User: The target is protein-arginine-phosphatase from Sporomusaceae.

Target sequence: MFKIVFVCTGNTCRSPMAAALLTELAARAGLAGSIHVESAGIAAGRQPASAGAQAVMRQAGLNLDKHYSRQLSLAQLQNADLILTMTLAHKQTAASMAPGLAGKIYTLAELAGQAGDVVDPYGGSEVQYRNCARQIQQYLQAAWGKIVTLAGKK

Starting minibinder sequence: SLSAEELLKKLLRIFYKYHKVYRAKGGKMTEEESIKLFYKLAKKENFKVTKKILKIFKYFIKA

Modelled complex:
């Protein structure tokens, strides 16, 4: 089982959407038994996914109804095969908290062969949440070949 | 009592809660304001802010 953890700040918007989208992508490719996806936040309480994230995922035929935010732990970082952060600042924070694990921490954009951050939609409109989800989906599609290759080598 | 790592995570969660409230009121915290708030929160918990902790926090506020 290849374990992927998505990381953002609060684990209520970006990283739960990324986890739902990659889980769906893996299922459609017949890889649900090979790729396990989680998400966590650097400063997460225990909260449901934001209303905006829930709404956008439902529009995609997915749901976050059972999602509760979780605090990123050292154990989760150690057990992950790949850690994908929404922003460079998230990557730098996680790497500083766990320097020995920096080699498996990438931004999602980096893994997609691109530069940039997934912008925080918090407090924004439905359109901003949709744009955020679309950006995440585009990065995941661009990174998919690398993800499959890495999962196959485990 | 909480370990140093667990207390740092707690302080980051509390800071983020204040940051969201501040942002909702149309404000934008500078780095200096953020560091000042973090020290205030750390003082309440008798948590020593080392150079390493400050470095982690500075990355965190850019996230």
């Amino acid at each position: 089982m290849f374990k992927i953890v998505f990381v953002c700040t609060g684990n209520t918007c970006r990283s739960p959407m990324a986890a739902a989208l990659l889980t769906e992508l893996a299922a459609r490719a017949g890889l649900a038994g090979s790729i396990h996806v989680e998400s966590a936040g650097i400063a997460a309480g225990r909260q449901p996914a934001s209303a905006g994230a829930q709404a956008v995922m439902r529009q995609a035929g997915l749901n976050l109804d059972k999602h509760y935010s979780r605090q990123l732990s050292l154990a989760q970082l150690q057990n992950a095969d790949l850690i994908l952060t929404m922003t460079l600042a998230h990557k730098q924070t996680a790497a500083s908290m766990a320097p020995g694990l920096a080699g498996k921490i990438y931004t999602l954009a980096e893994l997609a062969g691109q530069a940039g951050d997934v912008v925080d939609p918090y407090g924004g409109s439905e359109v901003q949440y949709r744009n955020c989800a679309r950006q995440i989906q585009q990065y995941l599609q661009a990174a998919w070949g690398k993800i499959v290759t890495l999962a196959g080598k485990k | 009592s909480l370990s140093a790592e667990e207390l740092l995570k707690k302080l980051l969660r509390i800071f983020y809660k204040y940051h969201k409230v501040y942002r909702a009121k149309g404000g934008k915290m500078t780095e200096e304001e953020s560091i000042k708030l973090f020290y205030k929160l750390a003082k309440k918990e008798n948590f020593k802010v080392t150079k390493k902790i400050l470095k982690i926090f500075k990355y965190f506020i850019k996230a």

All structures and binding outcomes here come from computational models of the complex, not from measurements.

Is K9R predicted to disrupt the binder's association with the target?

Model: No, predicted association is essentially unaffected. K9, in the binder's first helix, rests against target Q71 and M97 and hydrogen-bonds to the backbone of L72. Arginine, also long and positively charged, does the same. The starting design remains the baseline.

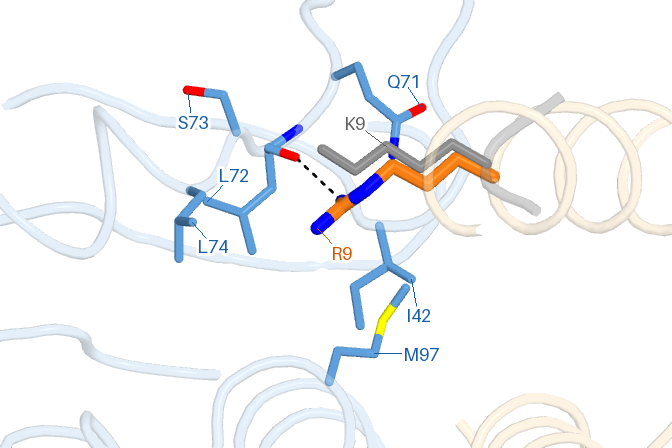
K9R beside target Q71, L72 and M97, with the old side chain gray, the new one orange and target residues blue. The close-ups each come from a single predicted structure, whose polar contacts are dashed; the text counts only contacts that most of the models share.

User: Would you expect F15L to loosen the binder's hold?

Model: No, the modelled hold tightens greatly. F15, in the first helix, has no steady target contact, and leucine only grazes target I42, A43 and M97. The larger changes lie elsewhere: binder L8 now meets target L74 and M97, and binder L11 meets M97. Meanwhile, binder K9 loses Q71 and its hydrogen bond to L72, and binder R13 loses A43. The smaller side chain probably lets the helix settle into better hydrophobic packing. This mutant becomes the baseline.

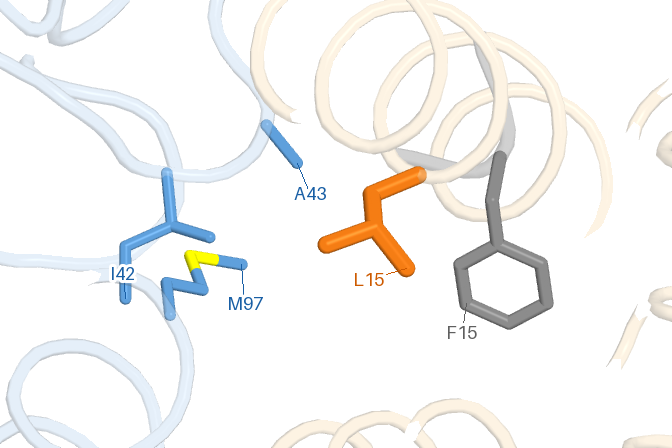
F15L near target I42, A43 and M97, with the old binder laid onto the new pose.

User: I'm curious whether R23N leaves the target bound more firmly than the baseline does.

Model: No, far less firmly in the prediction. R23, further along the first helix, lies against target Y122, while asparagine makes no steady contact. It is probably too short to reach that aromatic ring. The baseline keeps R23.

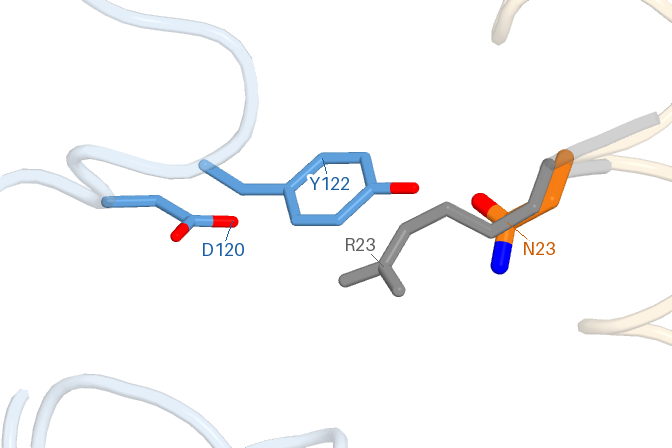
R23N near target D120 and Y122.

User: How would you classify the effect of Y16K on predicted affinity: enhancing, neutral or detrimental?

Model: Detrimental in the model. Y16, in the first helix, covers target loop residues A43, A44 and G45, whereas lysine touches only A44. Binder L12 also loses its contact with target I42 and its backbone hydrogen bond to Q71. A broad ring seems to suit these small residues better than a flexible, charged chain. Y16 stays.

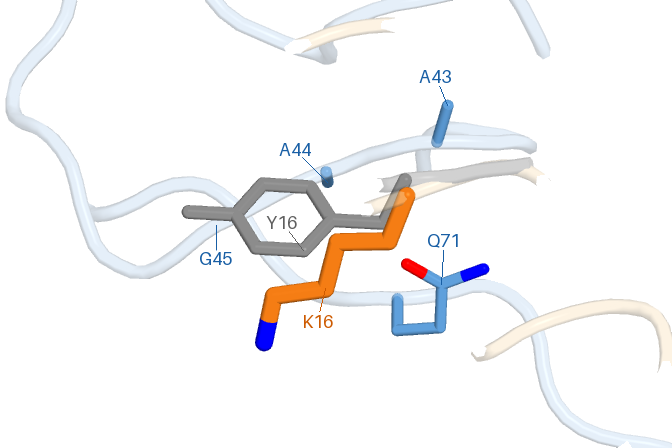
Y16K beside target A43, A44, G45 and Q71.

User: Assume Y16W+F60W is introduced. Is binding predicted to drop?

Model: Yes, it is predicted to drop sharply, and the mutant cannot be placed reliably on the target. In the baseline, Y16 covers the target's A43 to G45 loop. F60, in the third helix, sits against target T9, I42, A43 and T93, with a backbone hydrogen bond to T93. Tryptophan may be too bulky at either site, but this pair cannot show which. Neither mutation is kept.

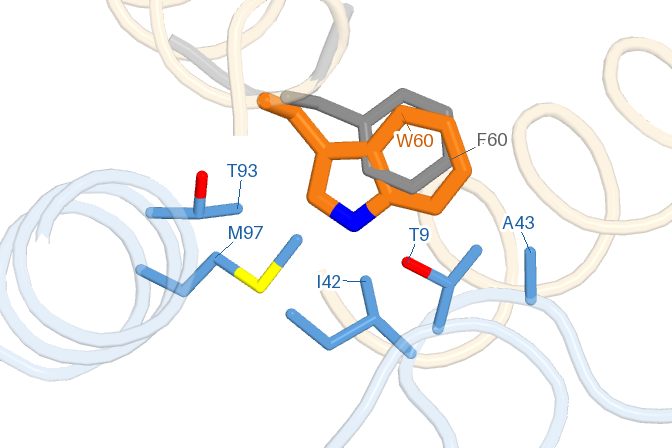
F60W near target T9, I42, A43 and T93, with the mutant laid onto the earlier design's pose.

User: Does Y39L+Y59I disrupt association in the model?

Model: Yes, predicted association is disrupted. Binder position 39, in the second helix, has no steady target contact with either side chain. Y59, in the third helix, lies on target Q92 and T93, but isoleucine keeps only Q92, and binder F60 loses its hydrogen bond to T93. Losing the ring is a plausible cause, though Y39L could act through the binder's fold. The baseline is unchanged.

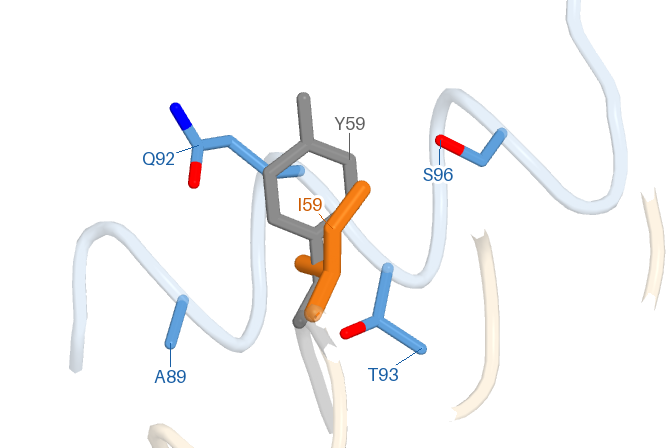
Y59I beside target Q92, T93 and S96.

User: Would you expect F60Y to loosen the hold?

Model: Yes, the predicted hold loosens greatly, leaving no trustworthy bound arrangement. Tyrosine adds only a hydroxyl to the ring that sits among target T9, I42, A43 and T93. That largely nonpolar site may lack room for it, or a partner for it to hydrogen-bond with. F60 stays.

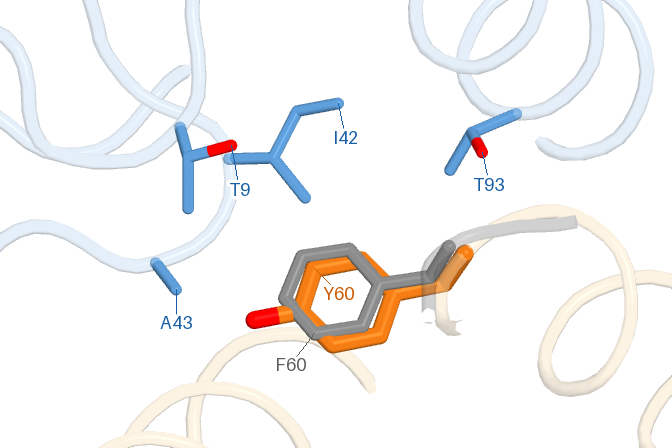
F60Y among target T9, I42, A43 and T93.

User: Does L11M+I56L leave the target bound more firmly than the baseline does?

Model: No, much less firmly by prediction, and the model finds no dependable placement. Binder L11 touches target M97 from the first helix, while binder I56 touches S96 and M97 from the third. Both replacements are hydrophobic, so side-chain shape may matter around M97, though neither mutation can be singled out. Both are dropped.

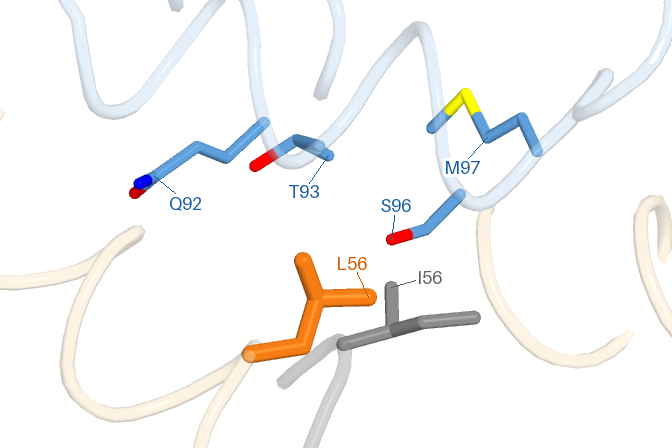
I56L near target S96 and M97.

User: Is A4E+Y59F enhancing, neutral or detrimental for predicted affinity?

Model: Enhancing, according to the model. Binder position 4, early in the first helix, has no steady target contact before or after. F59 keeps the tyrosine's contacts with target Q92 and T93 and adds S96. Without its hydroxyl, the ring may lie better along this target helix, although A4E could also contribute. Both mutations enter the baseline.

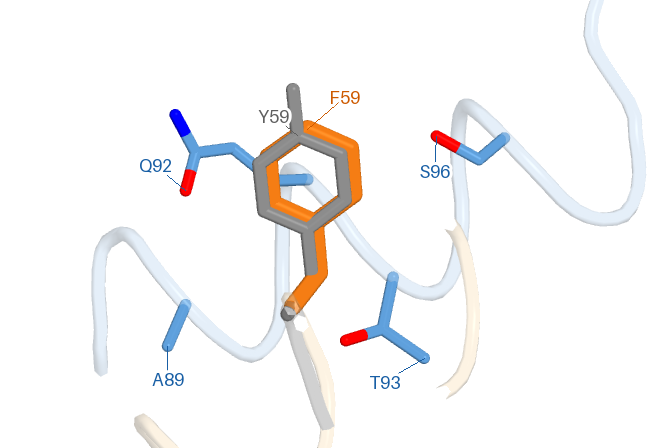
Y59F beside target Q92, T93 and S96.

User: Suppose F59N is introduced. Is binding predicted to drop?

Model: Yes, predicted binding drops steeply. Phenylalanine spans target Q92, T93 and S96, while asparagine reaches only Q92. Although those target residues are polar, covering them with a broad surface appears more useful than offering a small amide. F59 stays.

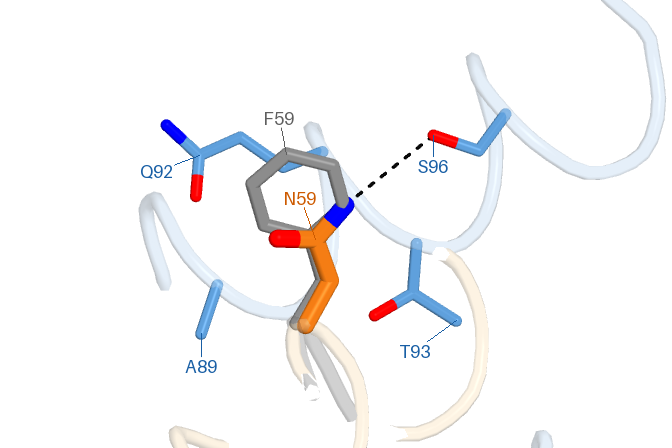
F59N beside target Q92, T93 and S96.

User: Is H19W predicted to disrupt association?

Model: Yes, modelled association is severely disrupted. H19, in the first helix, touches target T9 and A43, and so does tryptophan, so the contacts don't explain the loss. Crowding by the larger ring is one possibility. The baseline keeps H19.

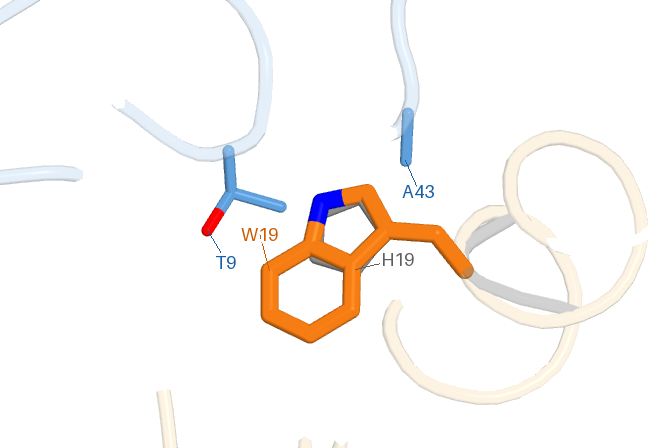
H19W beside target T9 and A43.

User: Would you expect F59Y+F60D to loosen the hold?

Model: Yes, it is expected to loosen greatly, with no reliable bound position. F59Y restores a tyrosine that earlier designs accommodate against target Q92 and T93. F60D replaces the ring lying on target I42 and A43 with a short, charged group that is costly to bury. That makes F60D the likelier cause, though it isn't isolated here. Neither is carried forward.

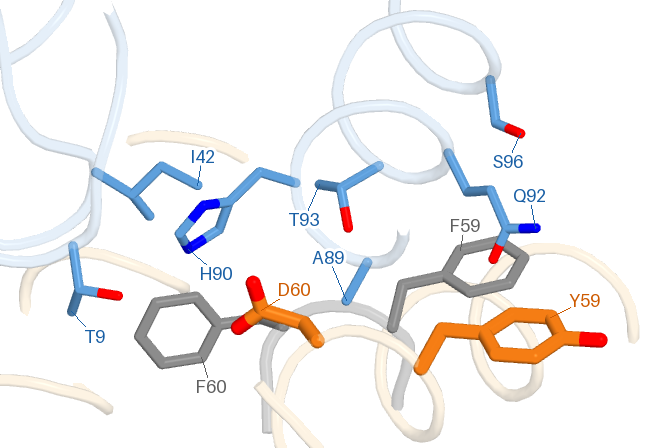
F59Y+F60D near target T9, I42, Q92, T93 and S96.

User: I'm curious whether L8F leaves the target bound more firmly than the baseline does.

Model: Yes, more firmly in the prediction. L8, in the first helix, touches target L74 and M97. Phenylalanine keeps both and extends to L72, S73 and L77, while binder L12 gains a contact with target L72. The larger ring seems to fill this leucine-rich patch more completely. This mutant becomes the baseline.

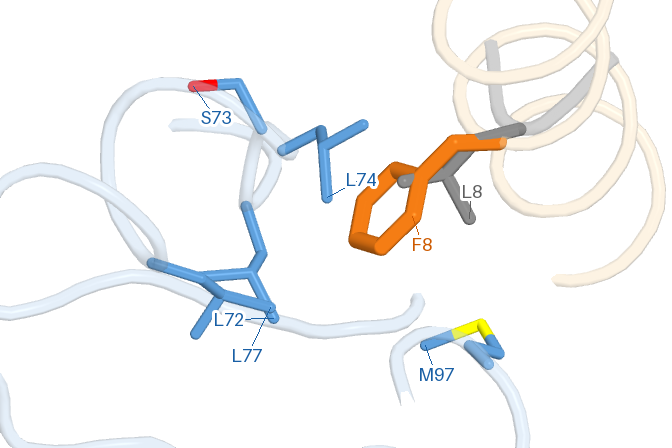
L8F among target L72, S73, L74, L77 and M97.

User: How would you classify F59I for predicted affinity: enhancing, neutral or detrimental?

Model: Detrimental, as modelled. Isoleucine keeps target Q92 and T93 but loses S96, and binder F60 loses its backbone hydrogen bond to T93, as it does with Y39L+Y59I. Hydrophobicity alone seems insufficient here, and a flat ring may also help position the neighboring backbone. F59 stays.

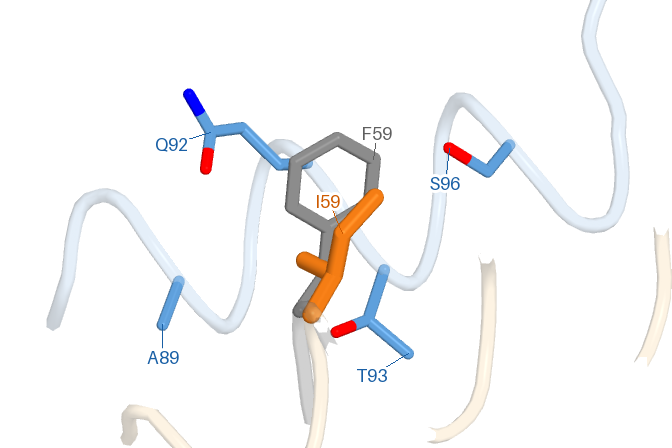
F59I beside target Q92, T93 and S96.

User: Assume F8S is introduced. Is binding predicted to drop?

Model: Yes, it is predicted to fall a long way, and the binder's placement becomes uncertain. Small, polar serine probably cannot replace the ring's packing against target L72, L74, L77 and M97. The baseline keeps F8.

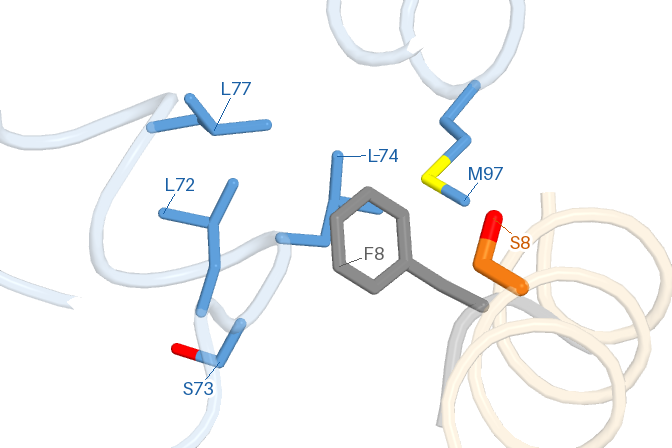
F8S near target L72, S73, L74, L77 and M97.

User: Does F8I disrupt association in the model?

Model: Yes, predicted association is disrupted, though less than with serine. Isoleucine retains target L74 and M97, as the original leucine does, but misses L72, S73 and L77. Binder L12 also loses target L72. A smaller hydrophobic side chain apparently covers only part of the patch. F8 stays.

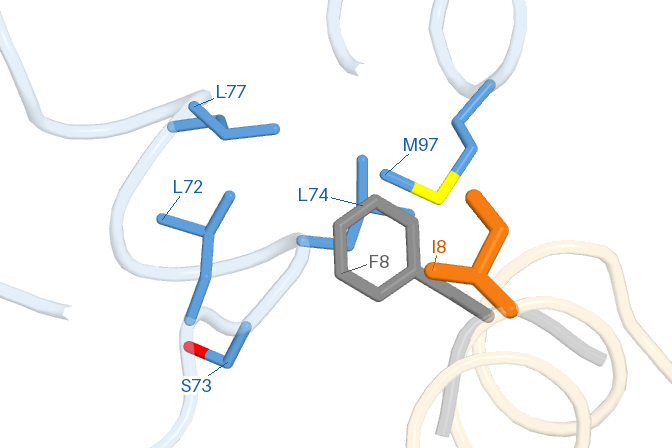
F8I among target L72, S73, L74, L77 and M97.

User: Would you expect F60W alone to loosen the hold?

Model: Yes, the predicted hold loosens greatly, and no credible bound arrangement emerges. The double ring probably doesn't fit where phenylalanine sits among target T9, I42, A43 and T93. F60W could therefore account for the Y16W+F60W result by itself, leaving the effect of Y16W unknown. The baseline keeps F60.

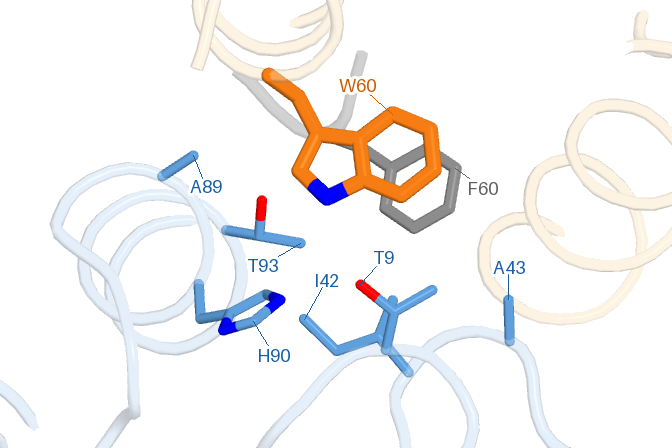
F60W near target T9, I42, A43 and T93.

User: Which design is best overall, and what does this target want from a binder?

Model: The best carries A4E+L8F+F15L+Y59F. It is predicted to bind far better than the starting design, with a confidently modelled interface.

Final sequence: SLSEEELFKKLLRILYKYHKVYRAKGGKMTEEESIKLFYKLAKKENFKVTKKILKIFKFFIKA

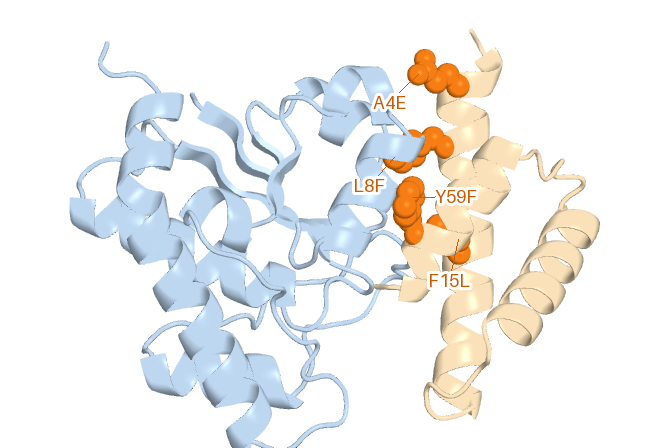
The whole final complex, with the target pale blue, the binder pale orange and side chains that differ from the start as orange spheres.

The predictions favor closely fitted, mostly hydrophobic packing from the binder's first and third helices. Phenylalanine does best at three binder positions: 8, on the target's L72, L74, L77 and M97 patch; 59, along target Q92, T93 and S96; and 60, among target T9, I42, A43 and T93. Leucine is favored over phenylalanine at binder position 15, apparently because it lets the first helix seat better.

Around these, binder L11, L12 and I56 pack against target M97, and L12 and F60 make backbone hydrogen bonds to target Q71 and T93, respectively. The models also favor Y16's ring over the target's A43 to G45 loop, the compact H19 beside target T9 and A43, and the long R23 reaching target Y122. Binder E4 touches target L74 in the final model, but its own contribution is unresolved.

The predictions argue against smaller or polar side chains at binder positions 8 and 59, lysine at 16, asparagine at 23, tryptophan at 19 and the L11M+I56L pair. Position 60 looks especially restrictive, since even an added hydroxyl sharply weakens predicted binding.